# Mutations in a minibinder against a HEPN domain-containing protein

The binder covered a largely helical surface of a HEPN domain-containing protein, where leucines and isoleucines were bordered by charged side chains and adjoining loops.

Target sequence: MPNPNQYKKISDRYLNASDLLVDDVHEAAGFSLYHAFESMGAAWIRTNARVVPHRHESKINMFVSLTRETGHRTGIGLVGILLNSLRNKMLYPIPEIPSGFSIPHIKFSVSEIKNLSRRVKGILNIIRPLI

Starting binder, 74 residues: NLIDEILAQVRKLVEPKANEKGLKRLDRLLKRAKRTGNMDILAKFAMRVDATGNGDPDEEEEAEEAAAEAEEAQ

Here is the predicted structure of the unmutated complex.
Amino acid sequence: MPNPNQYKKISDRYLNASDLLVDDVHEAAGFSLYHAFESMGAAWIRTNARVVPHRHESKINMFVSLTRETGHRTGIGLVGILLNSLRNKMLYPIPEIPSGFSIPHIKFSVSEIKNLSRRVKGILNIIRPLI
Amino acid sequence: NLIDEILAQVRKLVEPKANEKGLKRLDRLLKRAKRTGNMDILAKFAMRVDATGNGDPDEEEEAEEAAAEAEEAQ
């Protein structure tokens, strides 16, 4: 089984990727934030002596459930819900009303992704030192 | 219950930034999220409100919600 530090390194790499992308390809920066959060979540799960779930949504849900003693579980849970709900919308064509499709680049703003970055970084800065 | 705590936090985020229409929409989206387990519309609304400080819905957002409700009623 991978150790927590391996997941932590992957998380840090994707957080850096998000910073490099956000001004030019903000939807890819958004997905990089998702993966940074998920990977740090995996590090936390391993730090808590649990097996990391295979499914990405289950992984985030377990991460959130194991953060009670941090005093930040509700805030971490908010970000977890946002990322779980928005992941596929950052990757795939998005159905439009009344018809047709849009793309993630159009449906998300740079401002939204930068604000999400701030929230993810805040959480990761709380969790990283405890691993 | 963790879901109820998270929904309360979304309310806390949006409520101070919303007009009367925004508050009515927030209530509908919170109920929908709890009823269906689907958070997608609520999450996008929360993300936009957090980024802009503006909880007033626009016509596109209202149409998207109405279409989702109509699809569920089928």

Helices 1 and 3 of the binder lay across this surface, and helix 4 reached a loop at its edge. Every structure and every effect on binding reported here came from computation, not experiment. Each mutant was built from and compared with the incumbent, the best design up to that point. Mutations always refer to the binder.

(1) D40N removed the charge from a helix 3 aspartate that formed a salt bridge with target K89. With asparagine swapped in, the design was predicted to be a much weaker binder. No reliable complex emerged, suggesting that an amide of similar size could not make up for the lost ion pair.

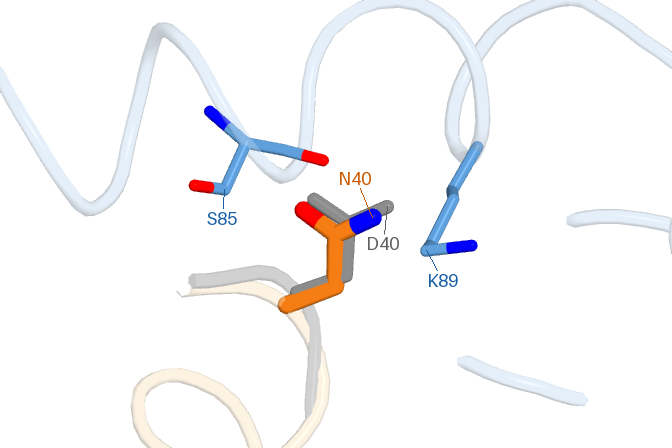
D40N near target S85 and K89, overlaid on the earlier pose, with the old side chain gray, the new one orange and target residues blue. Each close-up shows one of several predicted models, with close polar atoms joined by dashes; a bond that most other predictions lack is treated as absent in the text.

(2) D40Y replaced the same aspartate, the partner of target K89, with an aromatic residue. The computed result was a large gain in affinity. Y40 lay against target L86 as well as K89, although binder Q9 lost contact with target L78. Covering the leucine and the lysine's aliphatic stem was probably worth more than the exposed salt bridge. This mutant became the incumbent.

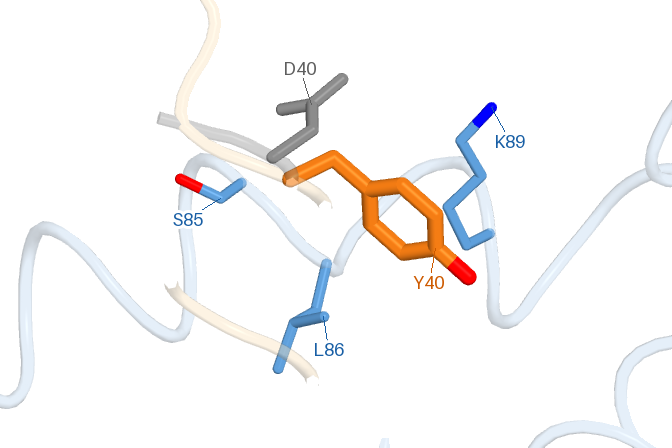
D40Y with target S85, L86 and K89.

(3) Q9R+E60Q altered a helix 1 glutamine resting on target T74 and a helix 4 glutamate paired with target K107. The binder bearing both was predicted to engage the target less tightly than the incumbent. R9 reached target T74, G75 and L78, but Q60 only grazed E96 and K107, and binder A43 left target L86. The salt bridge may have been lost without adequate replacement, though the mutations were not separated.

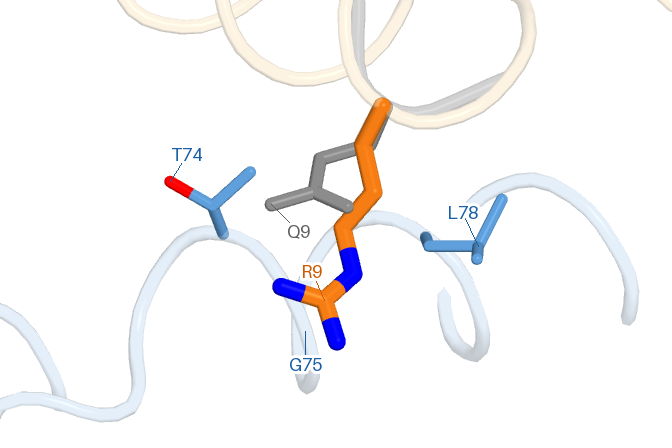
Q9R with target T74, G75 and L78.

(4) A46R+A51V enlarged two helix 3 alanines: A46 scarcely reached target L82, while A51 sat against target E112 and N115. The swaps produced a far weaker binder in the model, with no dependable placement. Arginine may have been repelled by target R119, or the branched valine may have crowded a close approach.

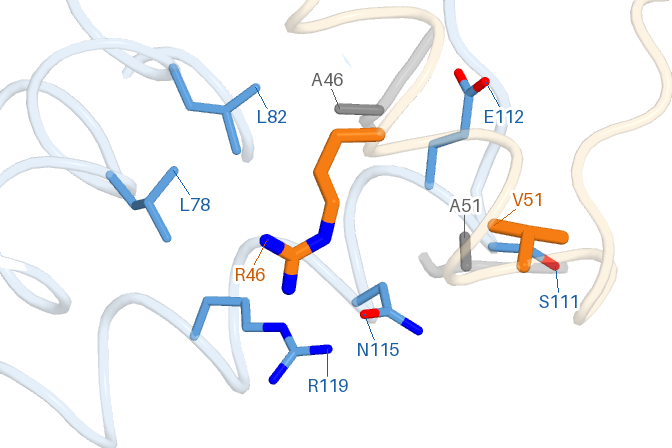
A46R+A51V with target L78, L82, S111, E112, N115 and R119.

(5) Q9E+Y40D introduced acids at the glutamine touching target T74 and the tyrosine covering target L86 and K89. The prediction was a large loss of affinity, and the complex could not be modelled with confidence. Undoing the favorable tyrosine substitution was a plausible cause, leaving the effect of E9 unknown.

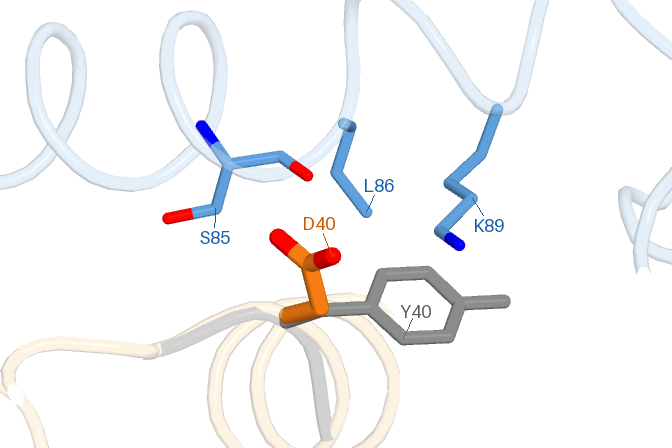
Y40D overlaid on the earlier pose, with target S85, L86 and K89.

(6) V10A+A67V shortened a helix 1 valine that brushed target L78 and enlarged a helix 4 alanine lying against target I97. This mutant was expected to engage the target much less tightly than the incumbent. Its position was unresolved, and the modest original contacts did not explain so large an effect.

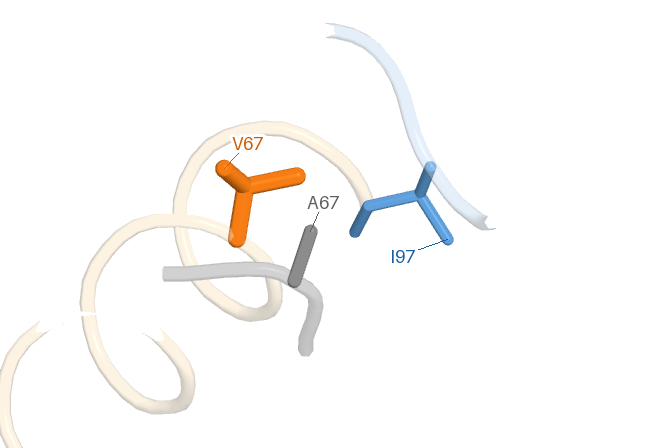
A67V with target I97.

(7) Y40T+A43I changed the tyrosine over target L86 and K89 and a helix 3 alanine nestled against target L82 and L86. With these substitutions the predicted binding became far weaker, and no trustworthy pose remained. Threonine probably lacked the ring's reach, while isoleucine may have been too bulky where the helices met.

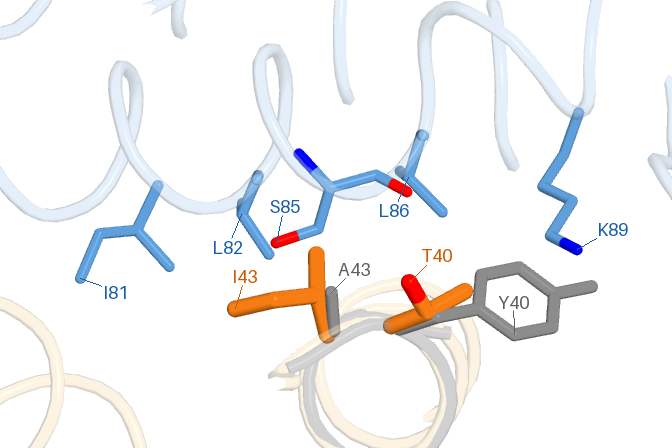
Y40T+A43I overlaid on the earlier pose, with target I81, L82, S85, L86 and K89.

(8) Y40N+K44S replaced the same tyrosine and a helix 3 lysine that touched target F108, hydrogen-bonded to the K107 backbone and paired with E112. The calculation indicated a large drop in affinity. N40 merely skimmed target S85, and S44 hydrogen-bonded to K89. Binder A43 and M47 also lost target L86 and F108, respectively. The short polar residues apparently could not replace the coverage of the longer ones.

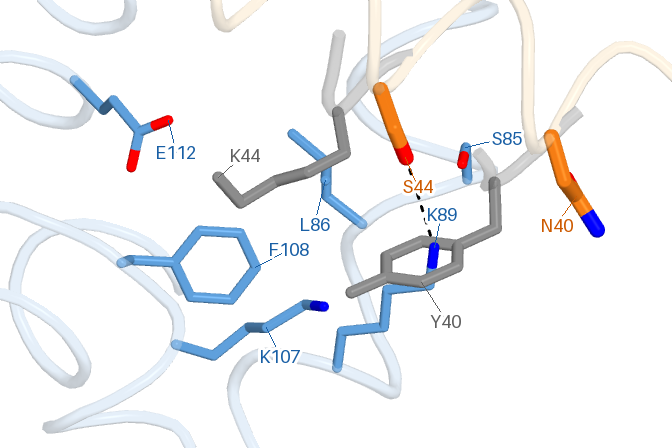
Y40N+K44S with target S85, L86, K89, K107, F108 and E112.

(9) K44S+A46E removed the lysine serving target K107, F108 and E112, and put an acid at the alanine just within reach of target L82. The resulting binder was modelled as engaging far less tightly than the incumbent, without a credible pose. Loss of the lysine's interactions and a charge beside the leucine were both possible causes.

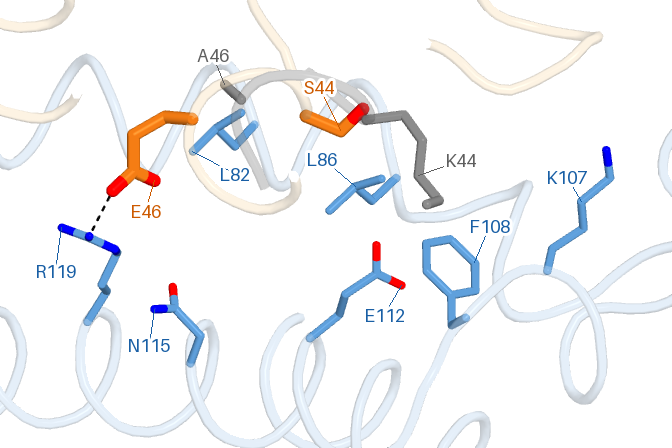
K44S+A46E with target L82, L86, K107, F108, E112, N115 and R119.

(10) L13A+Y40F trimmed a helix 1 leucine in marginal contact with target R119 and removed the hydroxyl from the tyrosine on target L86 and K89. Swapping in the pair gave a much weaker predicted binder, whose placement was uncertain. Either the hydroxyl or the leucine's support of the binder fold might have mattered.

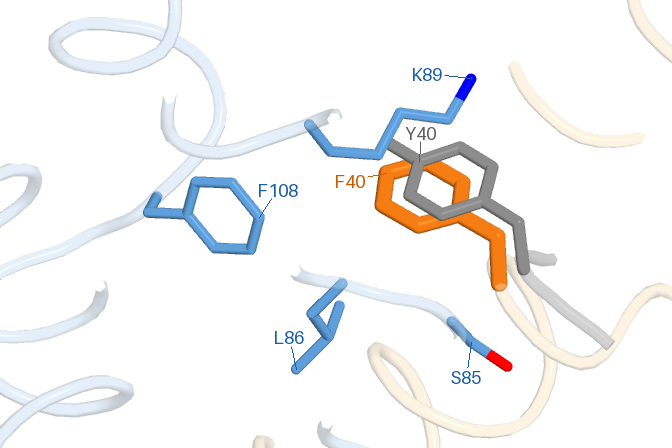
Y40F with target S85, L86, K89 and F108.

(11) L2S+I6H made the start of helix 1 more polar, where L2 leaned on target R73 and I6 on target G77 and I81. The computed outcome was a large loss of affinity. No convincing complex formed, consistent with a need for nonpolar packing at one or both positions.

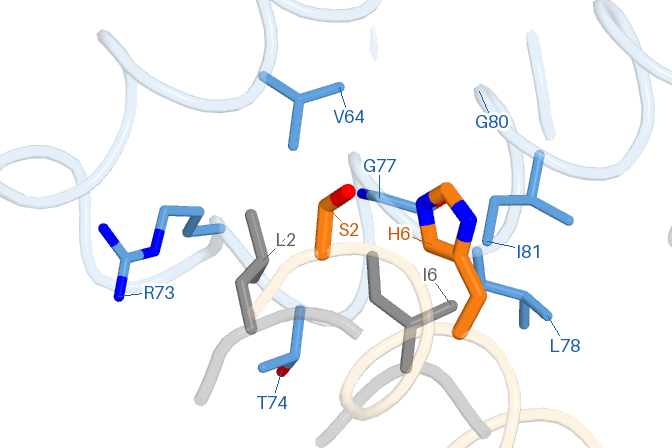
L2S+I6H overlaid on the earlier pose, with target V64, R73, T74, G77, L78, G80 and I81.

(12) Q9N+A51D shortened the glutamine on target T74 and charged the alanine against target E112 and N115. The binder bearing them was predicted to hold the target far less tightly than the incumbent. N9 hydrogen-bonded to T74 and D51 formed salt bridges with target R118 and R119, but the binder had moved. Its Y40 lost target K89, A43 lost L86, and K44 lost the K107 backbone bond. The aspartate may have been pushed from E112 toward the arginines at the expense of these contacts.

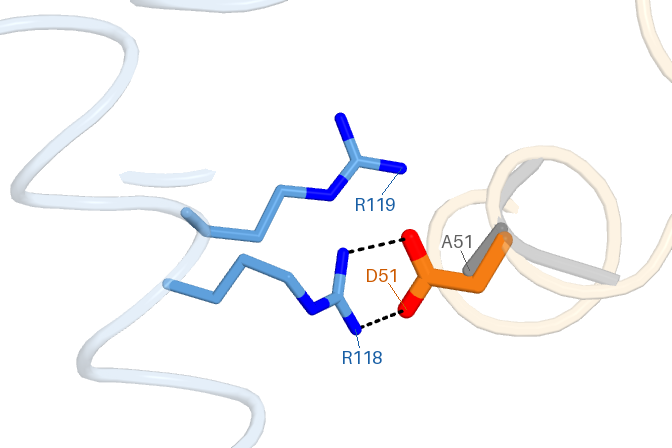
A51D with target R118 and R119, the earlier binder overlaid on the mutant's pose.

(13) L13E+E60Q changed the leucine at the fringe of target R119 and the glutamate paired with target K107. With both swapped in, the design became a stronger binder in the model. E13 formed a salt bridge with R119, while Q60 settled against target E96 and I97 and hydrogen-bonded to the I97 backbone. Binder I6 and Q9 gained target L78, although binder D50 lost its hydrogen bond to target N115 and binder A67 left I97. The new ion pair and the removal of an acid near E96 could each have helped. Both mutations entered the incumbent.

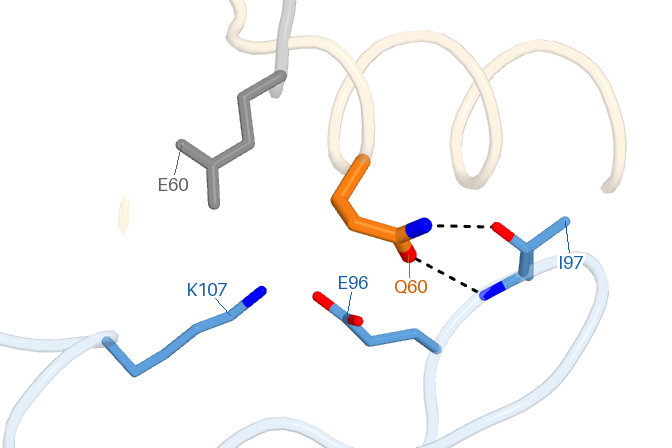
E60Q with target E96, I97 and K107.

(14) V10Y+M47Y placed tyrosines at the valine now resting on target L78 and at a helix 3 methionine lodged among target L86, F108, E112 and L116. The prediction pointed to a large loss of affinity. Y10 retained L78, but Y47 contacted only target N115, and the binder was displaced, breaking its E13 salt bridge with target R119. The rigid ring probably did not fit the methionine's pocket, though Y10 may have contributed.

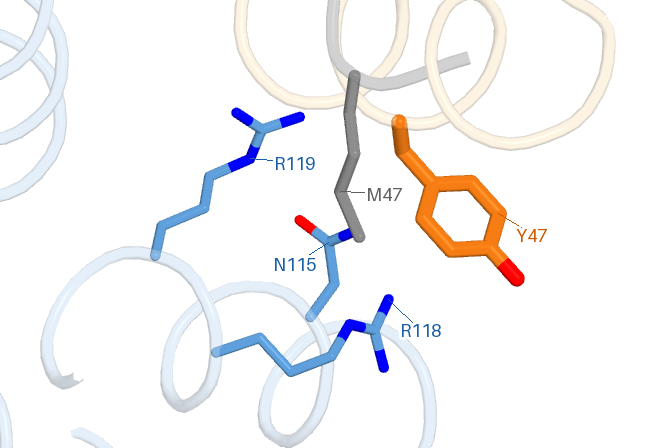
M47Y with target N115, R118 and R119, the earlier binder overlaid on the mutant's pose.

(15) Y40F alone removed the hydroxyl from the ring lying on target L86 and K89. This binder was computed to engage much less tightly than the incumbent. F40 kept both contacts, although binder Q9 lost target L78. The comparison implicated the hydroxyl, but the contacts did not explain the size of the effect.

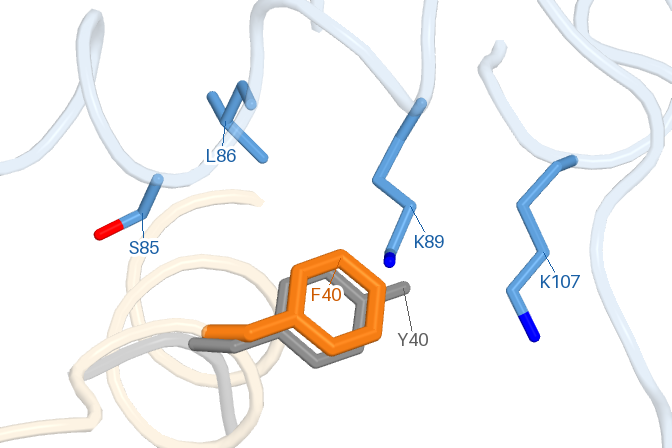
Y40F with target S85, L86, K89 and K107.

(16) E13R reversed the charge of the glutamate paired with target R119. The swap left a far weaker predicted binder that could not be positioned reliably. Replacing an attraction with repulsion between arginines was the likely reason.

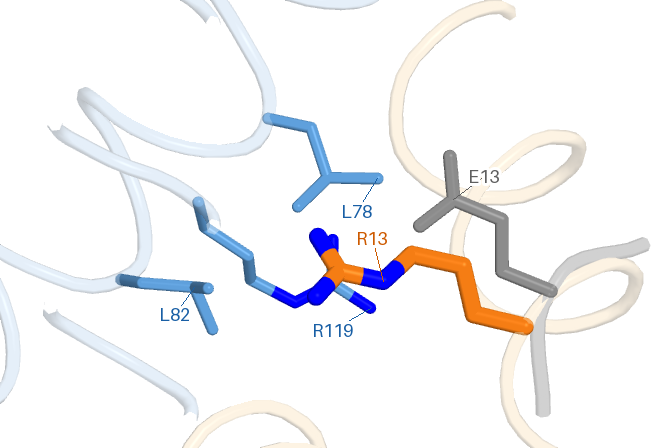
E13R overlaid on the earlier pose, with target L78, L82 and R119.

(17) Q9R+A46L altered the glutamine touching target T74 and L78 and a helix 3 alanine that by then had no persistent target contact. The computed result was a gain in affinity. R9 touched only T74, whereas L46 reached target L78, L82 and R119. The leucine probably filled a gap beside the hydrophobic patch, although neither mutation was tested alone. Both were carried into the incumbent.

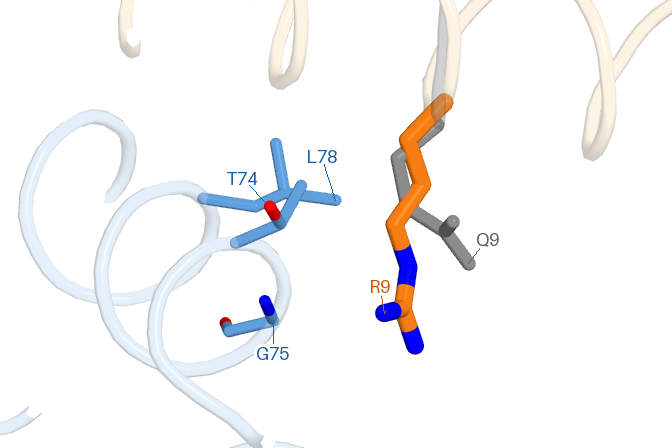
Q9R with target T74, G75 and L78.

(18) I3E+M47S changed a helix 1 isoleucine that grazed target I81 and the methionine among target L86, F108, E112 and L116. The mutant was predicted to engage far less tightly than the incumbent. E3 made no lasting target contact, S47 retained only E112, and binder Q60 lost its bond to the target I97 backbone. An emptied hydrophobic pocket was a likely cause, though losing I3 could also have loosened the binder fold.

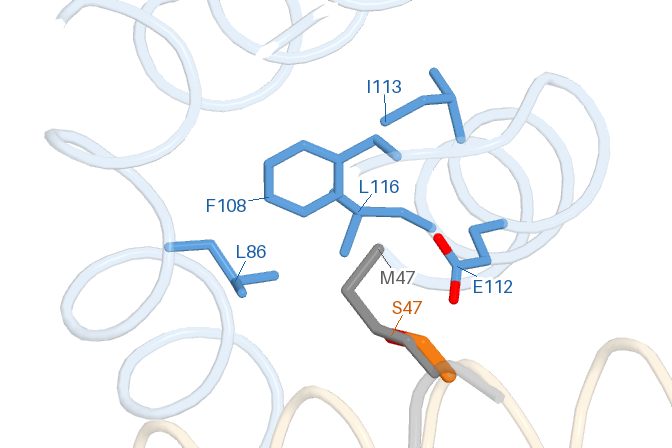
M47S with target L86, F108, E112, I113 and L116.

(19) V10M+M47Q replaced the valine on target L78 and the same pocket methionine. With these swaps, predicted binding was about the same as the incumbent's. M10 kept L78, and Q47 kept target L86, F108 and E112 but not L116. Binder R9 took over from E5 in hydrogen-bonding to target T74, and binder E64 lost its salt bridge with target K107. Glutamine's similar length and flexibility may have let it stand in for methionine. The incumbent was retained.

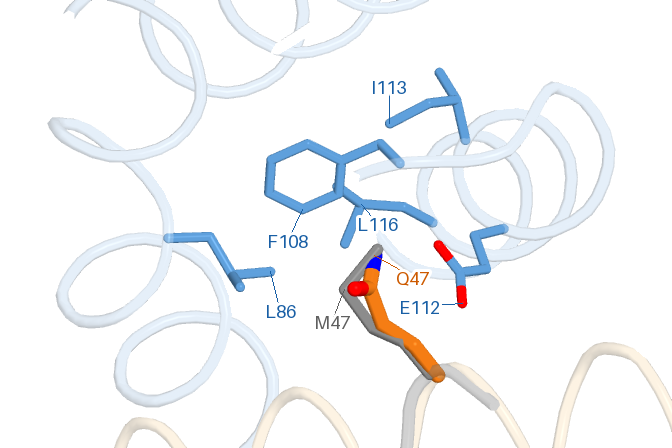
M47Q with target L86, F108, E112, I113 and L116.

The best design overall was mutant 17, which carried Q9R+L13E+D40Y+A46L+E60Q relative to the start. Its interface was modelled with confidence, and it was predicted to bind far more strongly than the starting design.

Final binder: NLIDEILARVRKEVEPKANEKGLKRLDRLLKRAKRTGNMYILAKFLMRVDATGNGDPDEQEEAEEAAAEAEEAQ

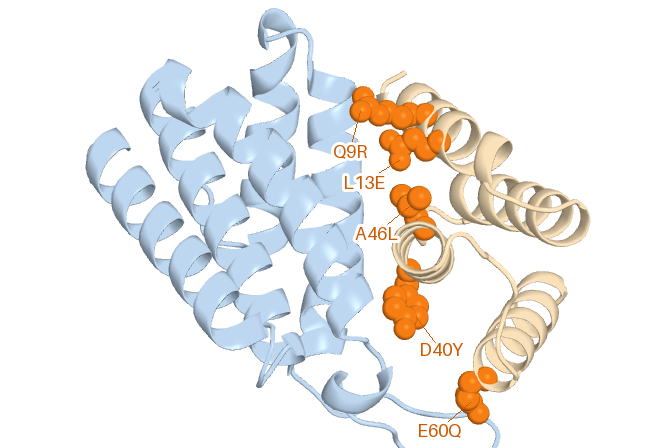
The final complex, with the target pale blue, the binder pale orange and the side chains that differ from the start as orange spheres.

The predictions favored a binder that covered the target's L78, I81, L82 and L86 with closely fitted side chains. Binder helix 3 carried much of this interface: tyrosine at 40 over target L86 and K89, a small residue at 43, leucine at 46, and a long, flexible side chain at 47 reaching toward target F108. Nonpolar residues at binder positions 2 and 6 held helix 1 in place. Around this core, the favored design placed binder E13 and D50 against target R119, binder K44 against target E112, and a neutral Q60 beside the target's E96 and I97.

Single mutations argued most directly against asparagine, aspartate or phenylalanine at binder position 40 and arginine at 13. Paired mutations, which left individual effects uncertain, also argued against serine at 44, serine or tyrosine at 47, charges at 46, polar residues at 2 and 6, and enlargement of the alanines at 43 and 51. New salt bridges were not favored when they came with displacement of the binder and loss of its central contacts.